Student: The target is the bacterial large ribosomal subunit protein uL29: MDMTEIRQFNIEELLSKLKETRKEHMDLRFKKASMQLSDTTQIKKIKKDIARLETRLTELRFLKGDNDDASK

The starting antibody Fv, numbered sequentially along each chain, is: VH: EVQLVESGGGLVQPGGSLRLSCATSGYPFGRYSIHWVRQAPGKGLEWVASINSNSGTTNYNQRFKGRFTISLDKSKRTAYLQMNSLRAEDTAVYYCASSVFRLLEYWGQGTLVTVSS VL: DIQMTQSPSSLSASVGDRVTITCRASQSVKRKKVDYLHWYQQKPGKAPKVLISYADMLASGVPSRFSGSGSGTDFTLTISSLQPEDFATYYCQHSKSTPYTFGQGTKVEIK

Tutor: All the structures and effects here are model predictions, untested by experiment.

Student: What does HC L103E do?

Tutor: Leu103, in CDR-H3, only grazes target Arg61. The substitution is predicted to strengthen binding. Glu103 forms a salt bridge with that arginine, the likely source of the gain, though other contacts also rearrange. This variant becomes the reference.

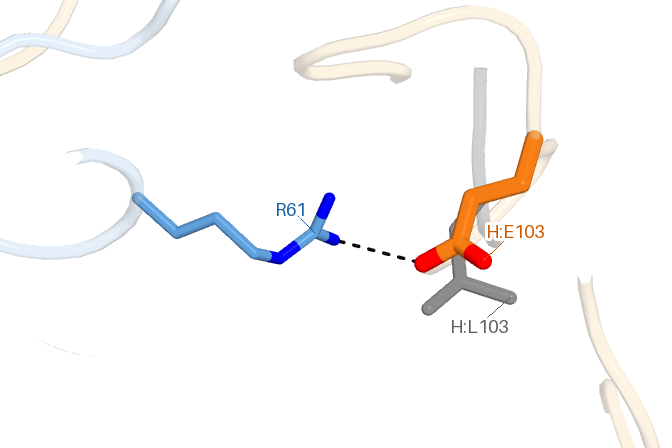
HC L103E beside target Arg61, with the old side chain gray, the new one orange and target residues blue. In every panel, a dashed line is a polar contact in that particular model; only those that persist from model to model count as bonds in the text.

Student: What about HC R31I, Y32R, R102N and L104M together?

Tutor: Arg31 brushes target Lys64 and Gly65, while Arg102 pairs with target Asp68 and rests on Ala70. Tyr32 and Leu104 make no lasting contact. The modelled interaction gets stronger, and all four carry forward.

Ile31 lies along target Phe62 through Gly65 and makes a backbone hydrogen bond with Asp66. HC Phe101 moves onto target Leu60, Arg61 and Gly65. This packing may outweigh the lost salt bridge and the like charges of HC Arg32 and target Arg61, but no single substitution can take the credit.

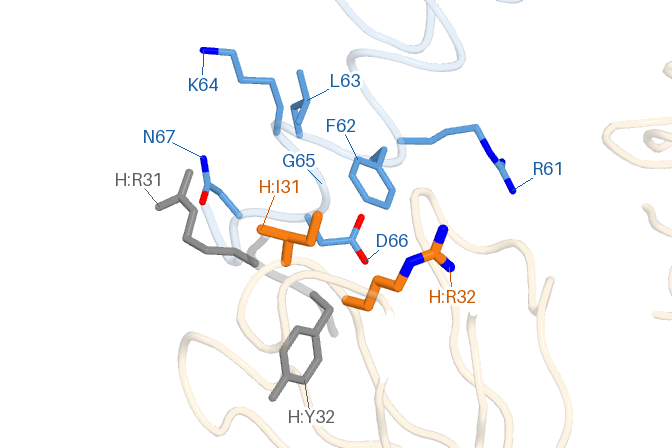
HC R31I and Y32R with target residues Arg61 through Asn67.

Student: And HC T57E, F101V and E103Q with LC M57N?

Tutor: HC Thr57 has no stable contact. Phe101 sits against target Ile11, Leu60, Arg61 and Gly65, Glu103 pairs with Arg61, and LC Met57 touches target Leu15. Predicted binding is far weaker, with no reliable pose. Losing hydrophobic bulk and a charge pair together could explain it, though the effects cannot be separated.

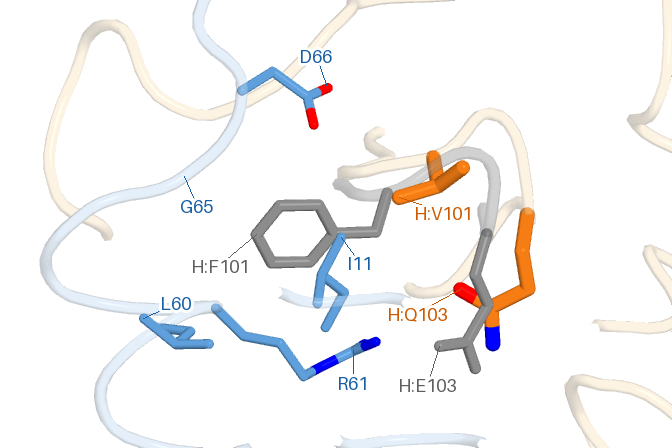
HC F101V and E103Q overlaid on the reference pose, with target Ile11, Leu60, Arg61, Gly65 and Asp66.

Student: How does HC I31V compare?

Tutor: Ile31, in CDR-H1, covers target Phe62 through Gly65 and bonds to the Asp66 backbone. Valine is disfavored by the calculation. It keeps only target Leu63 and Lys64, suggesting that isoleucine's extra carbon helps seat the end of the helix and the loop beyond.

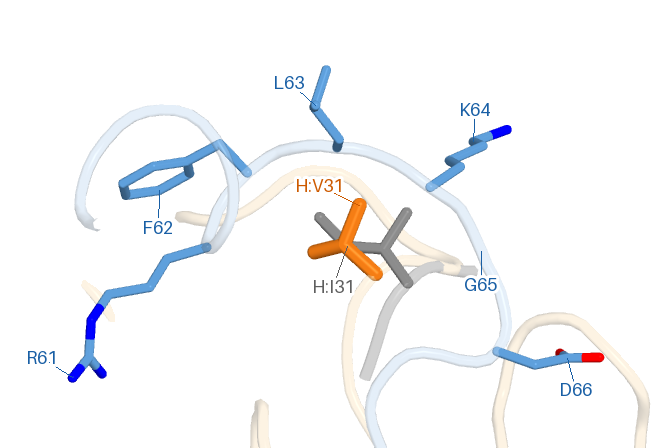
HC I31V with target residues Arg61 through Asp66.

Student: What happens with LC Y36G and D56H?

Tutor: Tyr36 rests against target Glu12 and hydrogen-bonds to it, and Asp56 forms a salt bridge with target Lys19. The pair is predicted to be very damaging, and no dependable pose emerges. Glycine has no side chain to offer Glu12 and histidine lacks the negative charge, so either could contribute.

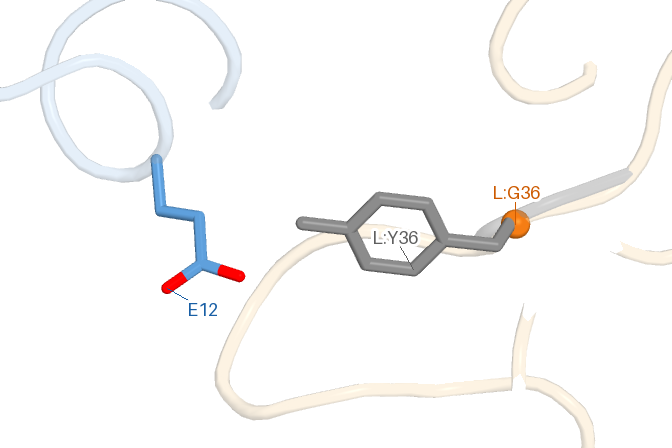
LC Y36G overlaid on the reference pose, with target Glu12.

Student: And LC Y36L alone?

Tutor: The reference still has this CDR-L1 tyrosine bonded to target Glu12. The substitution is predicted to weaken binding greatly. Leu36 makes no persistent contact, and HC Phe101 slides from target Leu60, Arg61 and Gly65 toward Glu12 and Leu15. With the glycine variant, this suggests that tyrosine's reach and hydroxyl matter.

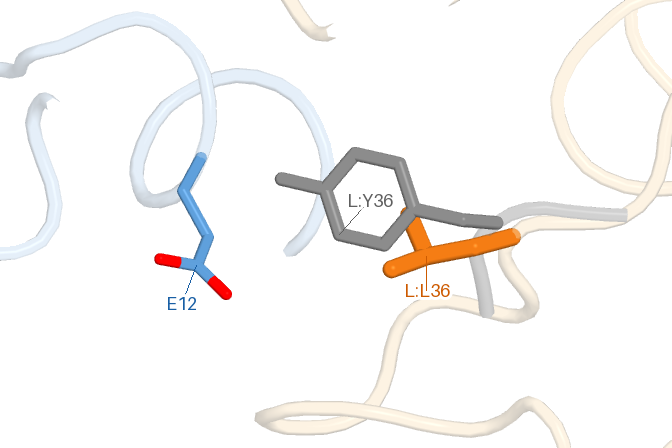
LC Y36L with target Glu12.

Student: What does HC V100Y do?

Tutor: Val100, in CDR-H3, nestles against target Arg61 and Gly65. The modelled interaction gets much weaker. Tyr100 reaches target Ile11, Leu60 and Arg61, but the pose shifts: HC Phe101 leaves Leu60 and Arg61, and HC Ile31 loses its backbone bond. The large ring probably competes for its neighbor's site.

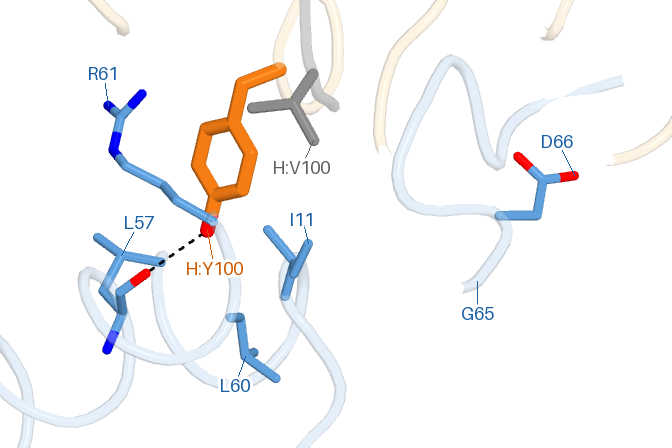
HC V100Y with target Ile11, Leu57, Leu60, Arg61, Gly65 and Asp66.

Student: What about HC F101M?

Tutor: Phe101 touches target Ile11, Leu60, Arg61 and Gly65, and its backbone hydrogen-bonds to Asp66. Predicted binding is weaker. Methionine keeps Ile11 and the backbone bond and picks up target Glu12, but gives up the other three. A flexible chain seems to fill this site less well than a flat ring.

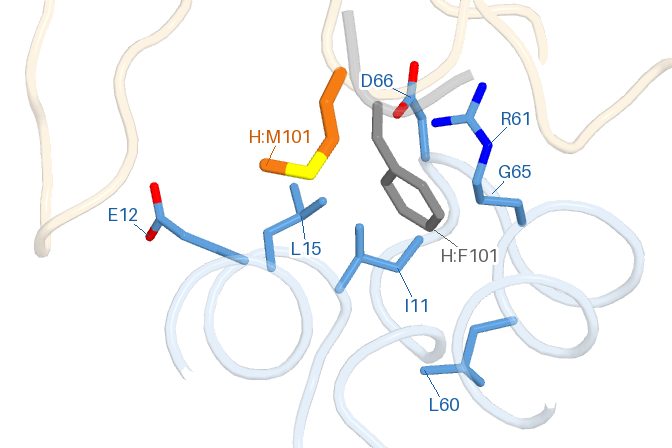
HC F101M with target Ile11, Glu12, Leu15, Leu60, Arg61, Gly65 and Asp66.

Student: And HC F101E?

Tutor: This replaces the same ring, lying between target Ile11, Leu60 and Arg61. The calculation strongly disfavors it and finds no convincing pose. Even with Arg61 nearby, burying a carboxylate against hydrophobic side chains is probably costly.

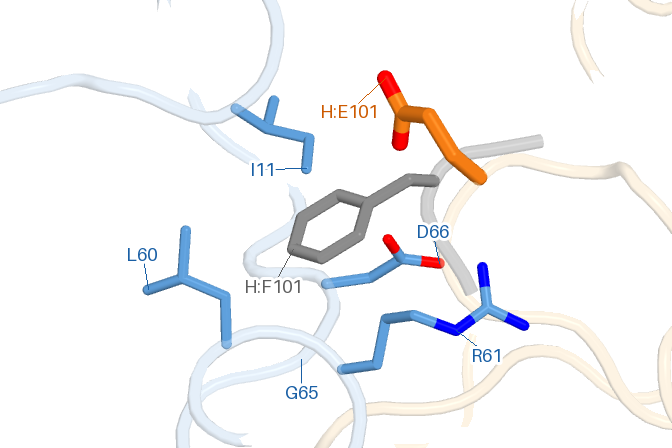
HC F101E overlaid on the reference pose, with target Ile11, Leu60, Arg61, Gly65 and Asp66.

Student: How about HC I31Y, S55P and F101V with LC K33D?

Tutor: Ile31 and Phe101 both pack around target Gly65, HC Ser55 has no regular partner, and LC Lys33 skims target Ser16. The combination is predicted to weaken binding sharply, leaving the pose uncertain. Altering two packing residues at once is a plausible cause, but the proline or charge reversal could also matter.

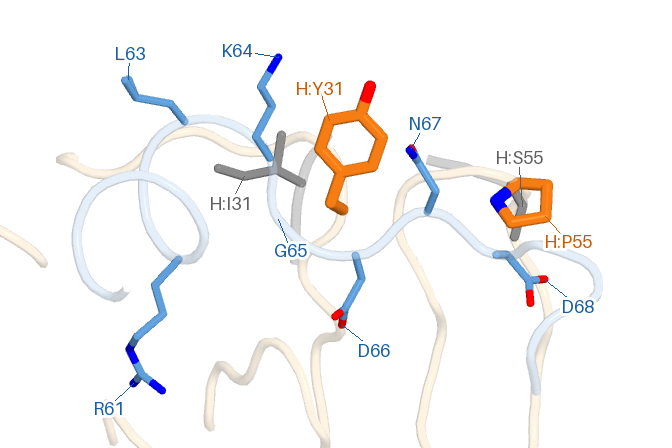
HC I31Y and S55P overlaid on the reference pose, with target Arg61 and Leu63 through Asp68.

Student: What do HC I34T and LC D56S do?

Tutor: HC Ile34 makes no sustained target contact, while LC Asp56, in CDR-L2, pairs with target Lys19. Together they are predicted to be advantageous, giving a new reference.

Thr34 also stays off the target, and Ser56 only grazes Lys19. LC Met57 moves from target Leu15 to Leu57, and HC Ile31 lets go of target Phe62. These contacts do not explain the gain, but the Asp56 salt bridge appears dispensable here.

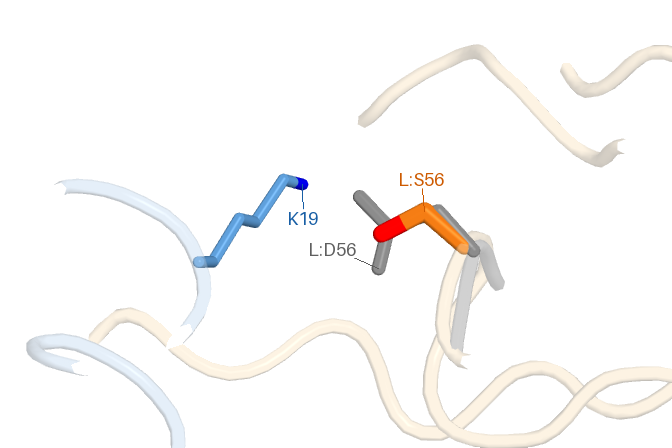
LC D56S with target Lys19.

Student: What about HC N54D?

Tutor: Asn54, in CDR-H2, lightly touches target Asp66, Asn67 and Asp68. Predicted binding is much weaker, and no trustworthy pose is found. The size hardly changes, so the likely problem is a new negative charge facing two aspartates.

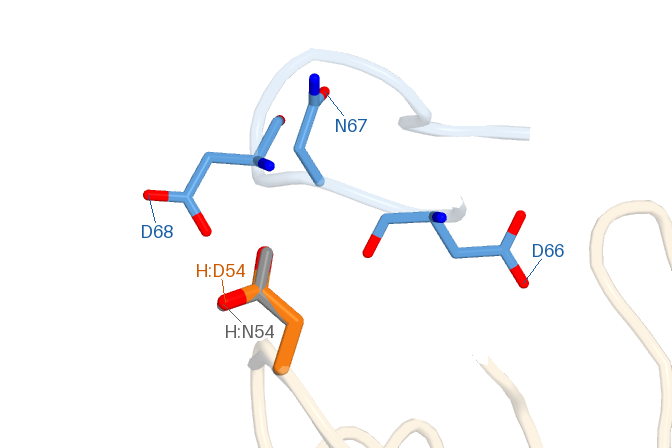
HC N54D overlaid on the reference pose, with target Asp66, Asn67 and Asp68.

Student: And HC E103D with LC Y54I?

Tutor: Glu103 forms its salt bridge with target Arg61, and LC Tyr54 lies on target Leu15. The modelled interaction gets far weaker, without a well-defined pose. Aspartate may fall short of the arginine, or isoleucine may cover the leucine poorly. Neither is isolated here.

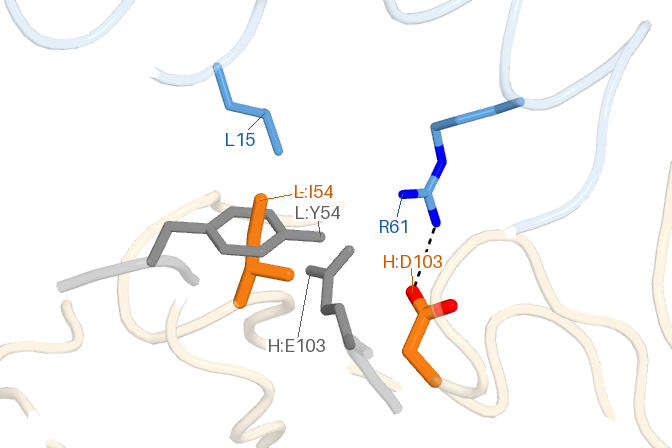
LC Y54I and HC E103D with target Leu15 and Arg61.

Student: How does HC F101K fare?

Tutor: Phe101 still rests on target Ile11, Leu60, Arg61 and Gly65. Lysine is predicted to be severely damaging, and the complex has no reliable arrangement. It would put a positive charge beside Arg61, but since glutamate is also disfavored, this site probably resists charge of either sign.

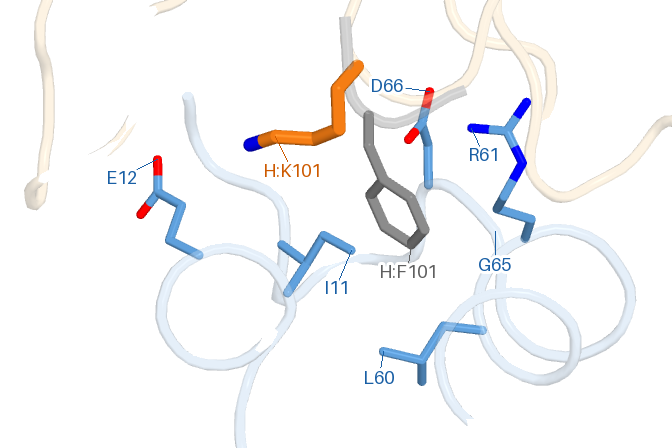
HC F101K overlaid on the reference pose, with target Ile11, Glu12, Leu60, Arg61, Gly65 and Asp66.

Student: What about HC F101Q with LC K32W?

Tutor: Phe101 occupies that same patch, and LC Lys32 lies against target Glu12 in a salt bridge. This variant is heavily disfavored by the calculation, with its pose unresolved. A polar glutamine probably suits the patch poorly, and tryptophan cannot make the salt bridge, so both may contribute.

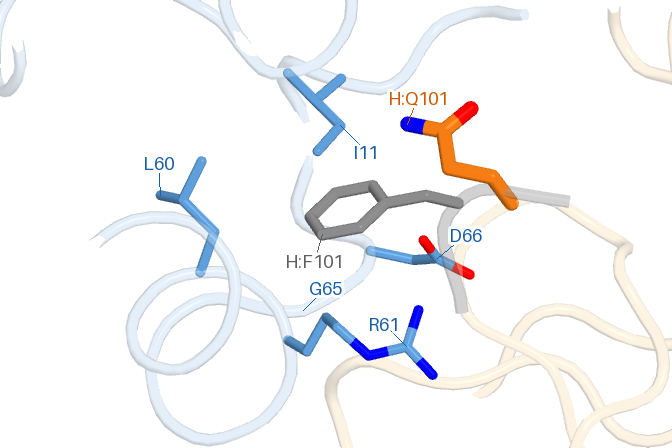
HC F101Q overlaid on the reference pose, with target Ile11, Leu60, Arg61, Gly65 and Asp66.

Student: And HC R32N with LC S97G?

Tutor: HC Arg32 brushes target Arg61, Phe62 and Asp66, and LC Ser97, in CDR-L3, just reaches target Lys72. The pair is predicted to weaken binding greatly, and no credible pose results. Such faint contacts do not account for this, although a change in loop shape might.

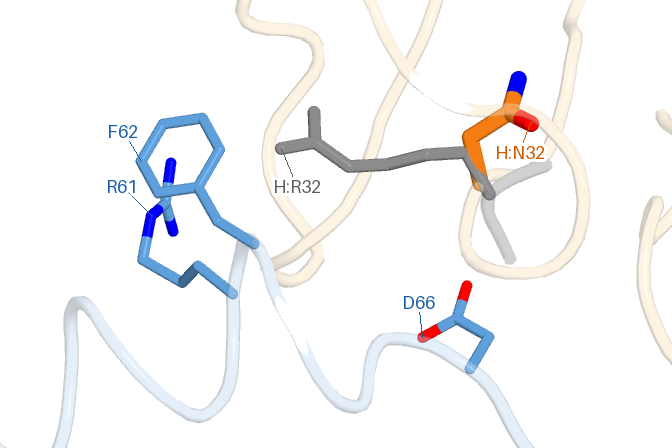
HC R32N overlaid on the reference pose, with target Arg61, Phe62 and Asp66.

Student: Which design is best overall?

Tutor: The one carrying HC R31I, Y32R, I34T, R102N, L103E and L104M with LC D56S. Its predicted binding is far stronger than the starting design's, with moderate confidence in the modelled interface.

Its sequence is: VH: EVQLVESGGGLVQPGGSLRLSCATSGYPFGIRSTHWVRQAPGKGLEWVASINSNSGTTNYNQRFKGRFTISLDKSKRTAYLQMNSLRAEDTAVYYCASSVFNEMEYWGQGTLVTVSS VL: DIQMTQSPSSLSASVGDRVTITCRASQSVKRKKVDYLHWYQQKPGKAPKVLISYASMLASGVPSRFSGSGSGTDFTLTISSLQPEDFATYYCQHSKSTPYTFGQGTKVEIK

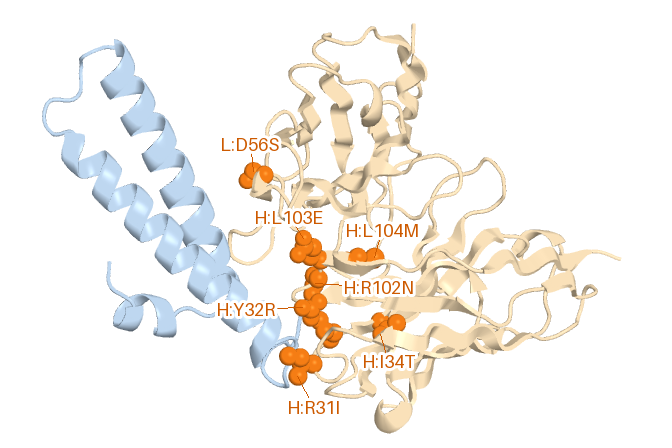
The whole final complex, with the target pale blue, the binder pale orange and side chains that differ from the start as orange spheres.

Student: So what does this target want from a binder?

Tutor: The predictions favor an aromatic ring at HC 101 against target Ile11, Leu60, Arg61 and Gly65, with a compact valine beside it at HC 100. They favor isoleucine at HC 31 along target Leu63 through Gly65, and glutamate at HC 103, joining HC Glu105 in pairing with target Arg61.

At target Glu12, they favor tyrosine at LC 36 for its hydrogen bond. LC Arg31 and Lys32 add salt bridges there, LC Val34 and Tyr54 cover target Leu15, and LC Asp35 pairs with target Lys19, though these are not probed individually.

The calculations argue against charge or a flexible chain at HC 101, a bulky ring at HC 100, shortening HC Ile31, losing LC Tyr36, and a negative charge at HC 54 facing the target's acidic loop.